The target is the putative HNH nuclease YajD: MLEHTAEAKKFYKSRAWQKCRATYIQSVFGLCERCSEPGKIVHHKKYINAQNVNDPYITLNHDNLELLCQDCHNKEHFEKYSPLREGFKFDDKGNLVEV

The starting antibody Fv, with each chain numbered sequentially, is: VH: QVQLVQSGAEVKKPGASVKVSCKASGYTIATHFMNWMRQAPGQGLEWMGWILPLFDLITYADKFQGRVTFTLDTSISTAYMELSRLRSDDTAVYYCARGRKSPLVLAYWGQGTLVTVSS VL: DVVMTQSPLSLPVTLGQPASISCRSSQSLLDSNGEQYLHWYLQKPGQSPQLLIYLASNRLSGVPDRFSGSGSGTDFTLKISRVEAEDVGVYYCMQNLGSRYTFGQGTKLEIK

Co-folded model of the target and the binder:
């Protein structure tokens, strides 16, 4: 469990992810895709986990991404997904943190 | 709207190569995965692999490794699949396809390109 | 590799009667999000495959409600409550739990 968290941290700090995230944000004009307020968090719709963290089809695929504002991200996270199942969550500033 | 328009049918002799094009519109081709599929007459669908140009990432299905090459020209938004050393059992309709945003299901397909390999 | 097995491979049906197609995978298609990564396609004669059902049970917009999908894990079913002439073609199940796409062999539905 904790080893998988370390791999996810490495991915989210990678140059590949930073480039992928930046190009995605530009493609959606920096706006939350649910409410059109300024976006904050680029969310993987199929969650990153230990089995797929090294699979670019899941991790670097714009079709698996959504830009959300903090409020929409919090609503999606609490209503649809348990943060504990993934071993990660985003904090109030949009940073990845371990649970 | 996403559109994928493929090159026309081809007739080839065994041992030749074929290069099928897939022109994309309605999205930025360089930042999205393109999948290639084929379907022999009367047979099911077979995945050949994918390409993502942004990071120079390519995956070929094992069966095609060494004979297939995926390339892409972002300036004209066109992906290419080249299959070499053709045999009669390479006769098939070849498709390009792109995944729909979540859950990545293949929802955008080209119209297909019939490649016939005969002596 | 995930193997997808459909049955039956040939399905002659009387117009207006129900039809049922089974798909079995060699491993569970349940992901960590709780979703079943199994999808259904129809390929009408001379056409590209078209998506009908995604994530086991969700009809794509525009697909008639006589189509329904169900199942979980390794066993999935597509049902057509009343077959119409326009339903003729080959039905495929497809999995994409990972980054690889695997199709079943296809089920040819025809009006008898």
């Amino acid at each position: 469990m904790l080893e998988h968290t370390a791999e996810a941290k490495k991915f989210y700090k990678s140059r590949a992810w930073q480039k992928c995230r930046a190009t995605y944000i530009q493609s959606v004009f920096g706006l939350c895709e649910r409410c059109s307020e300024p976006g904050k968090i680029v969310h993987h719709k199929k969650y990153i986990n230990a089995q797929n963290v090294n699979d670019p089809y899941i991790t670097l695929n714009h079709d698996n991404l959504e830009l959300l504002c903090q409020d929409c991200h919090n609503k999606e996270h609490f209503e649809k997904y348990s943060p504990l199942r993934e071993g990660f969550k985003f904090d109030d500033k949009g940073n990845l943190v371990e649970v | 709207q996403v559109q994928l328009v493929q090159s026309g049918a081809e007739v080839k002799k065994p041992g030749a190569s074929v290069k099928v094009s897939c022109k994309a519109s309605g999205y930025t081709i360089a930042t999205h995965f393109m999948n290639w599929m084929r379907q022999a007459p009367g047979q099911g669908l077979e995945w050949m692999g994918w390409i993502l140009p942004l990071f120079d990432l390519i995956t070929y299905a094992d069966k095609f490794q060494g004979r297939v090459t995926f390339t892409l020209d972002t300036s004209i938004s066109t992906a290419y699949m080249e299959l070499s050393r053709l045999r009669s059992d390479d006769t098939a309709v070849y498709y390009c396809a792109r995944g729909r945003k979540s859950p990545l299901v293949l929802a955008y397909w080209g119209q297909g390109t019939l490649v016939t390999v005969s002596s | 590799d995930v193997v997808m097995t459909q049955s039956p491979l040939s399905l002659p049906v009387t117009l207006g009667q129900p039809a049922s197609i089974s798909c079995r995978s060699s491993q569970s298609l349940l992901d960590s999000n709780g979703e079943q990564y199994l999808h259904w396609y129809l390929q009408k004669p001379g056409q590209s495959p078209q998506l009908l059902i995604y994530l086991a049970s969700n009809r794509l917009s525009g697909v008639p409600d006589r189509f329904s999908g169900s199942g979980s894990g390794t066993d999935f079913t597509l049902k057509i409550s009343r077959v119409e002439a326009e339903d003729v073609g080959v039905y495929y199940c497809m999995q994409n739990l990972g980054s690889r796409y695997t199709f079943g062999q296809g089920t040819k539905l025809e009006i008898k």

Every structure and outcome here is computed rather than measured.

## Step 1: heavy L57Y

Heavy Leu57, in CDR-H2, rests against target Pro56. Swap in L57Y and the antibody is predicted to bind much like the starting design, which remains the running best. Tyrosine keeps that contact and also reaches target Leu60, but the extra surface seems to add little.

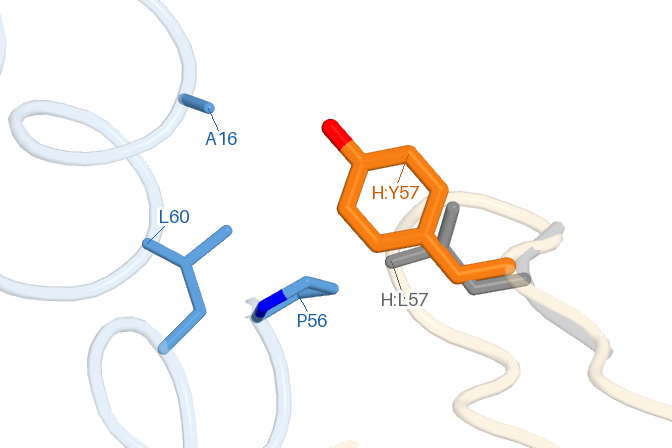
Heavy L57Y, with the old side chain gray, the new one orange, and target Ala16, Pro56 and Leu60 blue. The close-ups each come from a single predicted structure, whose polar contacts are dashed; only those that persist from model to model count as bonds in the text.

## Step 2: heavy S102G

In CDR-H3, heavy Ser102 touches target Lys45 and shares a backbone-to-backbone hydrogen bond with target Asp63. All told, the S102G variant is predicted to bind more strongly, and it becomes the running best. Glycine gives up the Lys45 contact but keeps the bond. Its flexibility may let the loop make that bond with less strain.

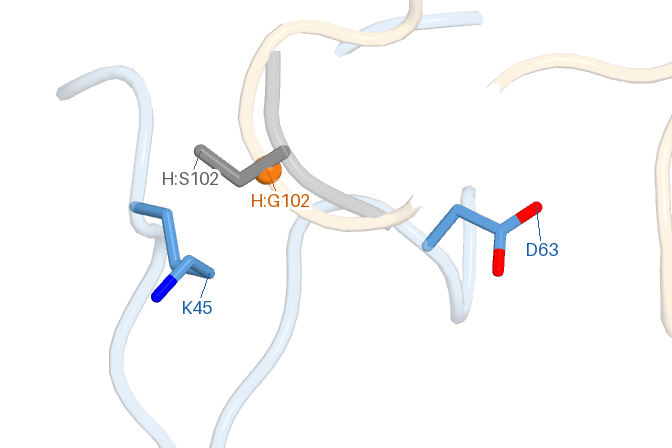
Heavy S102G with target Lys45 and Asp63.

## Step 3: heavy R98Y

Heavy Arg98, in CDR-H3, forms a salt bridge with target Asp63. Set against the running best, the R98Y variant shows far inferior predicted binding and is dropped. No reliable bound structure emerges. Tyrosine has no positive charge to offer the aspartate, so losing the bridge is a likely cause.

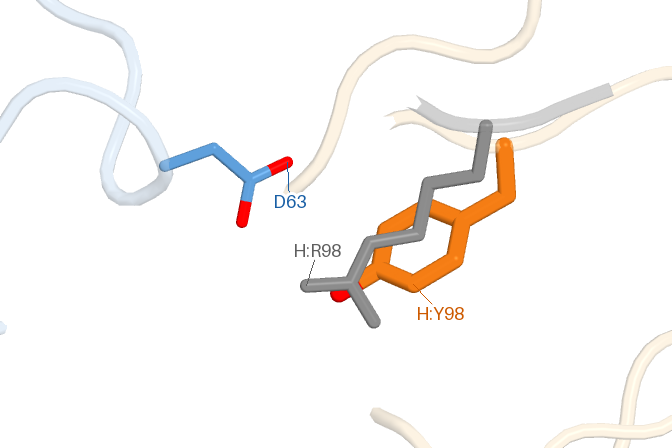
Heavy R98Y with target Asp63.

## Step 4: heavy F33W

Heavy Phe33, in CDR-H1, lies against target Pro56, Tyr57 and Asn61. Swap in F33W and the antibody ends up a far weaker binder in the prediction, so phenylalanine stays. The variant cannot be placed on the target with confidence. Tryptophan's double ring may simply be too large for this spot.

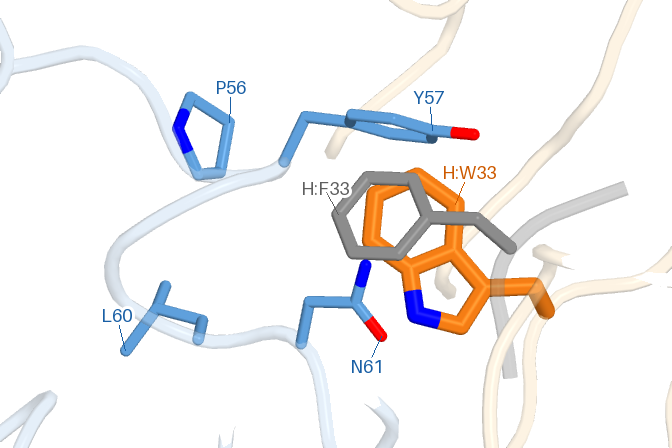
Heavy F33W with target Pro56, Tyr57, Leu60 and Asn61.

## Step 5: heavy K101S

Heavy Lys101, in CDR-H3, forms a salt bridge with target Glu33, leans on target Asp63, and hydrogen-bonds to the target's Tyr24 and Leu65 backbone. Overall, the K101S variant is predicted to bind more weakly and is set aside. Serine finds hydrogen bonds to the target's Lys45 and Asp63 backbone, but these apparently cannot replace what lysine's reach and charge provide.

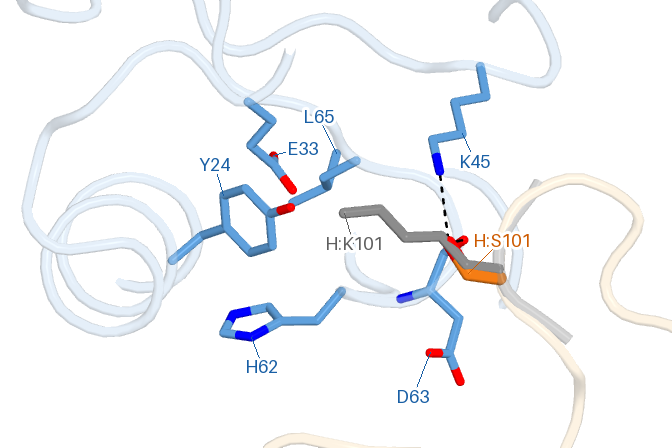
Heavy K101S with target Tyr24, Glu33, Lys45, Asp63 and Leu65.

## Step 6: heavy F55H

Heavy Phe55, in CDR-H2, covers the target's helical residues Ala16, Lys19, Cys20 and Leu60. Compared with the running best, the F55H variant has about the same computed binding and is not kept. Histidine touches the same residues, suggesting that this patch accepts a smaller, more polar ring.

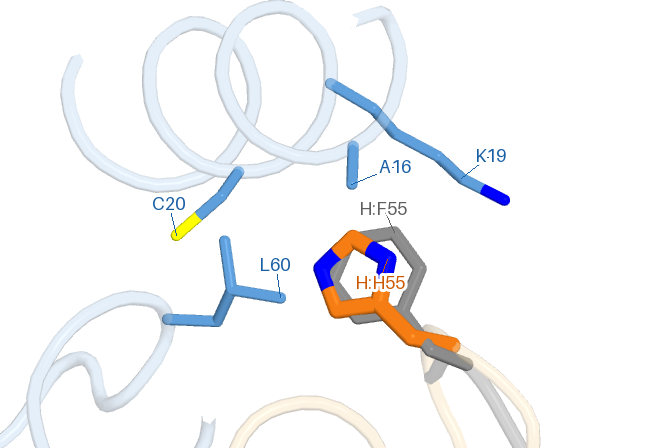
Heavy F55H with target Ala16, Lys19, Cys20 and Leu60.

## Step 7: heavy K101N

Heavy Lys101 ties CDR-H3 to target Tyr24, Glu33, Asp63 and Leu65. Swap in K101N and the result is a weaker predicted binder, so lysine stays. Asparagine retains only the contact with Asp63. Though polar, it is neutral and probably too short to reach lysine's other partners.

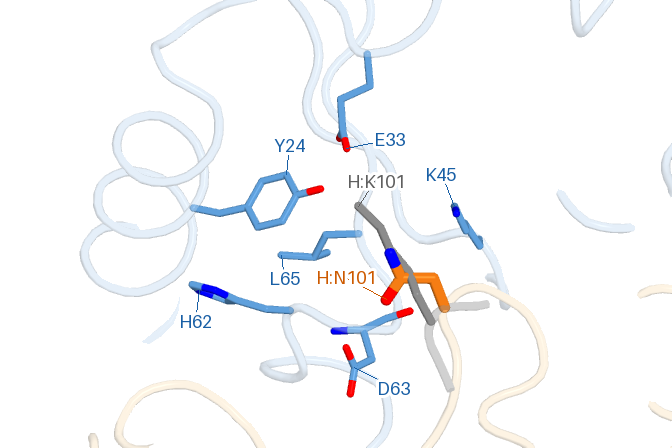
Heavy K101N with target Tyr24, Glu33, Asp63 and Leu65.

## Step 8: light Y101F

Light Tyr101, in CDR-L3, sits against target Tyr57 and hydrogen-bonds to it. All told, the Y101F variant binds more strongly in the model and joins heavy S102G in the running best.

The ring contact survives without the hydroxyl or its bond. Hydrogen bonds from heavy Asn35 to target Tyr57 and from heavy Lys101 to the target Leu65 backbone also disappear, so the contacts don't explain the gain. Perhaps burying the hydroxyl costs more than its bond repays.

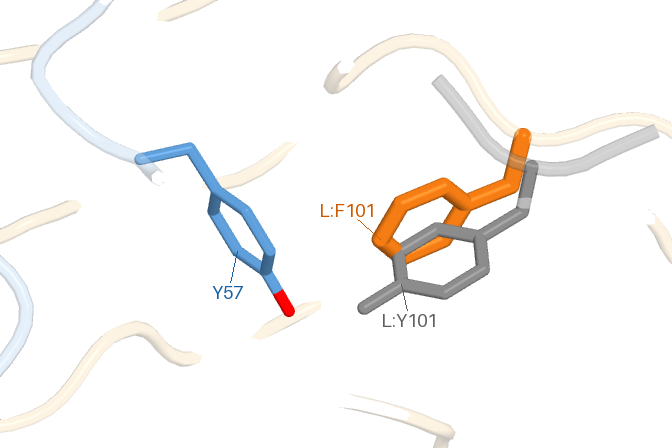
Light Y101F with target Tyr57.

## Step 9: light Y37L

Light Tyr37, in CDR-L1, presses against target Lys46. Set against the running best, the Y37L variant has superior predicted binding, and the swap is carried forward.

Leucine only grazes Lys46. Light Ser32 gains a backbone hydrogen bond to target Asn49 and a contact with target Gln51, and heavy Asn35 regains its bond to target Tyr57. Meanwhile, heavy Trp50 loses touch with target Pro56, and heavy Leu104 with target Tyr57. The smaller side chain may help indirectly, by letting CDR-L1 settle against the target.

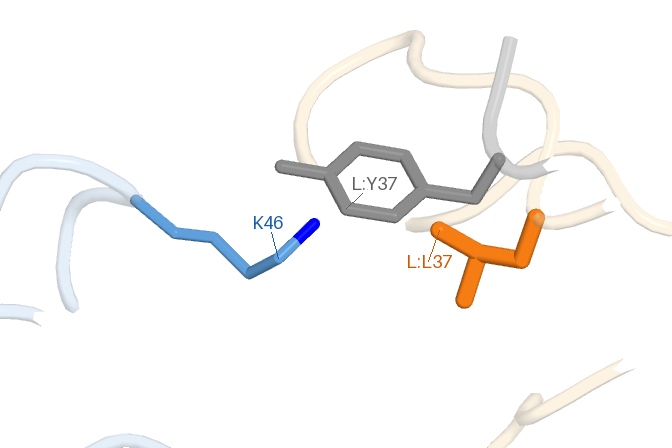
Light Y37L with target Lys46.

## Step 10: heavy K101I

In the running best, heavy Lys101 bridges to target Glu33 and engages target Tyr24, Asp63 and Leu65. Swap in K101I and the antibody is expected to be a weaker binder, so the swap is dropped.

Isoleucine finds no lasting partner. Heavy Pro103 picks up target Tyr57 and Asn61, but heavy Gly102 loses its bond to target Asp63, and heavy Leu104 leaves target Asp63 and Asn64. Lysine probably helps hold the surrounding loop in place.

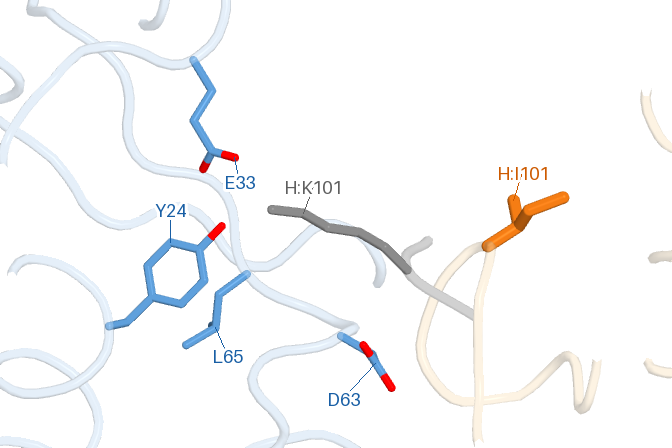
Heavy K101I with target Tyr24, Glu33, Asp63 and Leu65.

## Step 11: heavy G99A

Heavy Gly99, in CDR-H3, just brushes target Asp63. On balance, the G99A variant is predicted to bind about as well, and glycine stays. Alanine skims target Tyr57 and Asp63, so there seems to be room for a methyl group but little for it to grip.

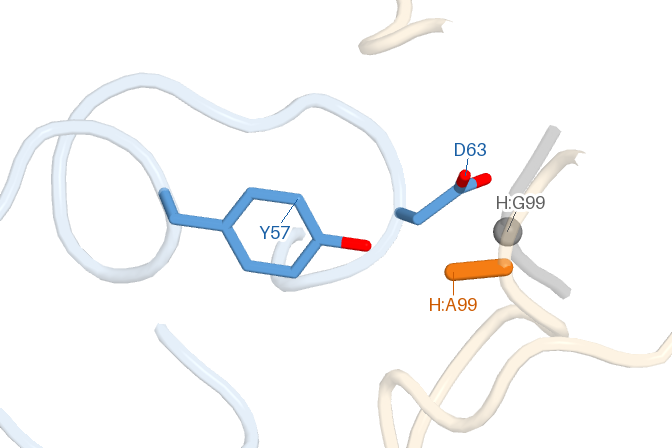
Heavy G99A with target Tyr57 and Asp63.

## Step 12: heavy F33H

Heavy Phe33 nestles against target Pro56, Tyr57 and Asn61. Next to the running best, the F33H variant has far inferior computed binding and is discarded. Its bound position is too uncertain to read contacts from. With both a larger ring and a smaller, more polar one faring badly, this site likely depends on phenylalanine's size and nonpolar character.

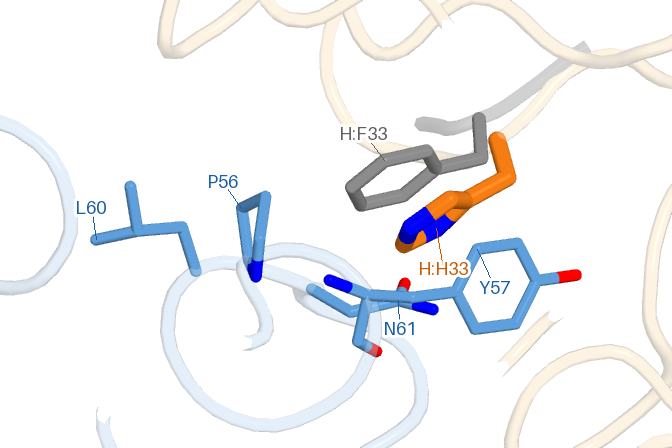
Heavy F33H, laid onto the earlier design's pose, with target Pro56, Tyr57, Leu60 and Asn61.

## Step 13: light S99R

Light Ser99, in CDR-L3, hydrogen-bonds to target Asp55 and touches target Tyr57. Swap in S99R and predicted binding ends up weaker, so serine stays.

Arginine makes a salt bridge with Asp55 and a hydrogen bond to the target Asn54 backbone. Target Tyr57 gains packing and a backbone bond from heavy Leu104, but loses its contact with light position 99 and its bond to heavy Asn35. Accommodating the long side chain may cost more than the bridge returns.

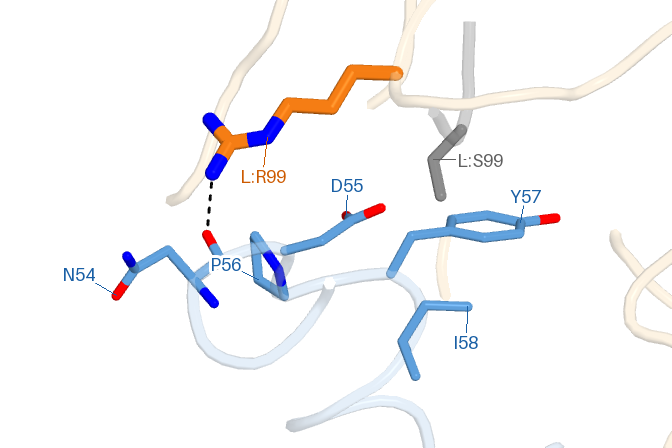
Light S99R with target Asn54, Asp55 and Tyr57.

## Step 14: heavy F55L

Heavy Phe55 lies across target Ala16, Lys19, Cys20 and Leu60. All told, the F55L variant binds much the same in the model and is not adopted. Leucine keeps all but Cys20, while heavy Trp50, Leu54 and Leu104 gain contacts with target Pro56, Thr23 and Ile58, respectively. These adjustments may offset the missing ring.

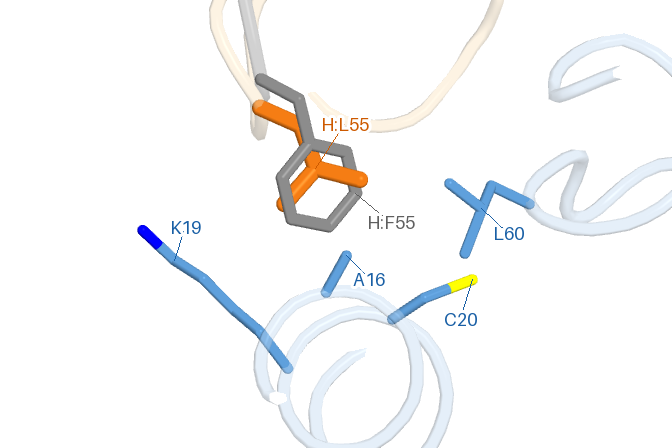
Heavy F55L with target Ala16, Lys19, Cys20 and Leu60.

## Step 15: heavy H32Q

Heavy His32, in CDR-H1, rests on target His62. Set against the running best, the H32Q variant is essentially indistinguishable in predicted binding, so histidine remains. Glutamine makes only glancing contact with target Asn61, His62 and Asp63, which suggests the original packing contributes little.

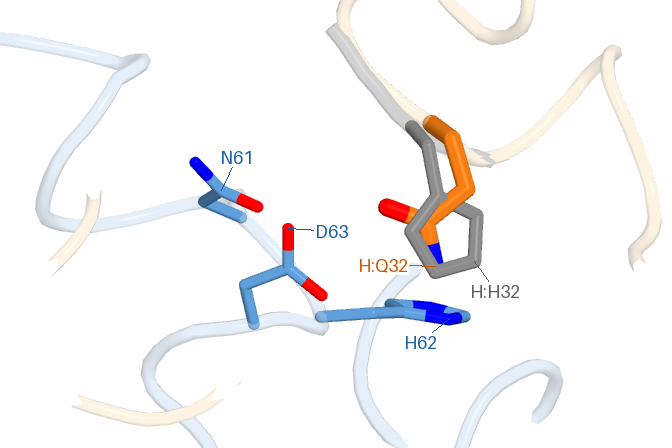
Heavy H32Q with target Asn61, His62 and Asp63.

## Step 16: heavy R98K

Heavy Arg98 pairs its charge with target Asp63. Swap in R98K and the antibody is expected to bind about like the running best, which stands. Lysine preserves the salt bridge. Taken with the tyrosine result, this suggests that positive charge matters more here than arginine's exact shape.

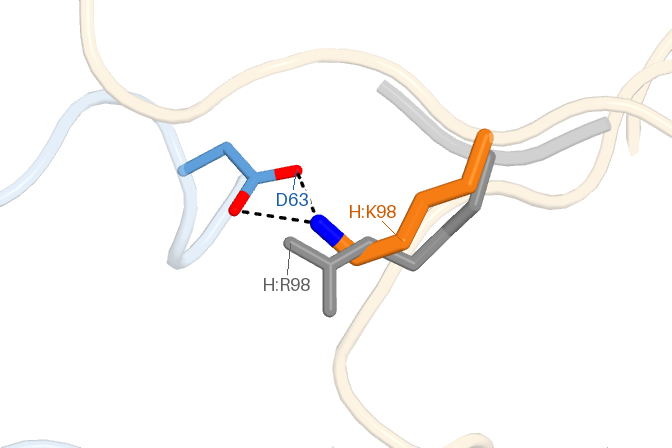
Heavy R98K with target Asp63.

## Step 17: light G98A

Light Gly98, in CDR-L3, scarcely reaches target Asp55. Overall, the G98A variant shows no clear difference in predicted binding and is not kept. Alanine's contact is just as faint, so its methyl group probably has little to do.

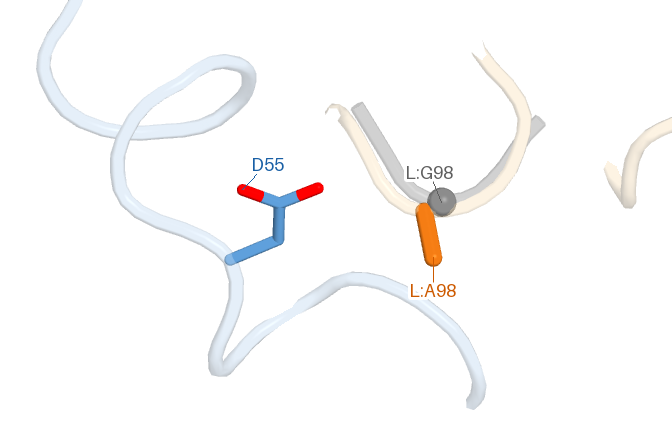
Light G98A with target Asp55.

## What YajD wants from a binder

The best design carries heavy S102G and light Y37L/Y101F. It has a confidently modelled interface and is predicted to bind far better than the start.

Its sequence is: VH: QVQLVQSGAEVKKPGASVKVSCKASGYTIATHFMNWMRQAPGQGLEWMGWILPLFDLITYADKFQGRVTFTLDTSISTAYMELSRLRSDDTAVYYCARGRKGPLVLAYWGQGTLVTVSS VL: DVVMTQSPLSLPVTLGQPASISCRSSQSLLDSNGEQLLHWYLQKPGQSPQLLIYLASNRLSGVPDRFSGSGSGTDFTLKISRVEAEDVGVYYCMQNLGSRFTFGQGTKLEIK

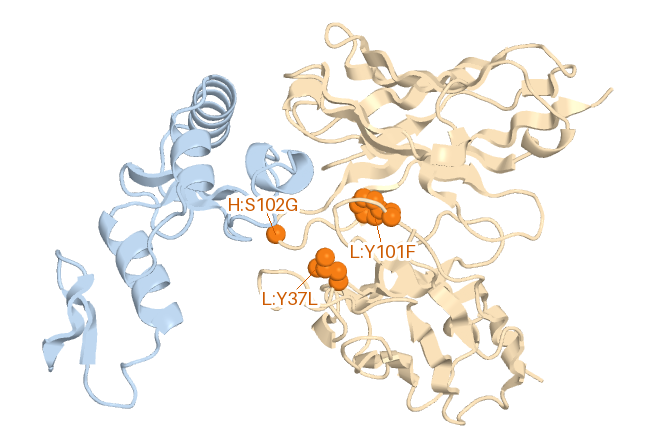
The final complex, with the target pale blue, the antibody pale orange, and side chains that differ from the start as orange spheres.

The predictions favor phenylalanine at heavy 33, against target Pro56, Tyr57 and Asn61. They also favor positive charges facing the target's acids: arginine or lysine at heavy 98 for Asp63, and lysine at heavy 101 for Glu33.

Around these anchors, trimmed side chains do well: glycine at heavy 102, phenylalanine at light 101 and leucine at light 37. In the final model, target Lys46 forms salt bridges with light Asp31 and Glu35. Heavy 32, 55, 57 and 99 and light 98 tolerate the swaps tried, without clear gain.

The predictions argue most strongly against tryptophan or histidine at heavy 33 and tyrosine at heavy 98. They also disfavor the neutral replacements tried at heavy 101, and arginine at light 99, where a small serine suits target Asp55 better.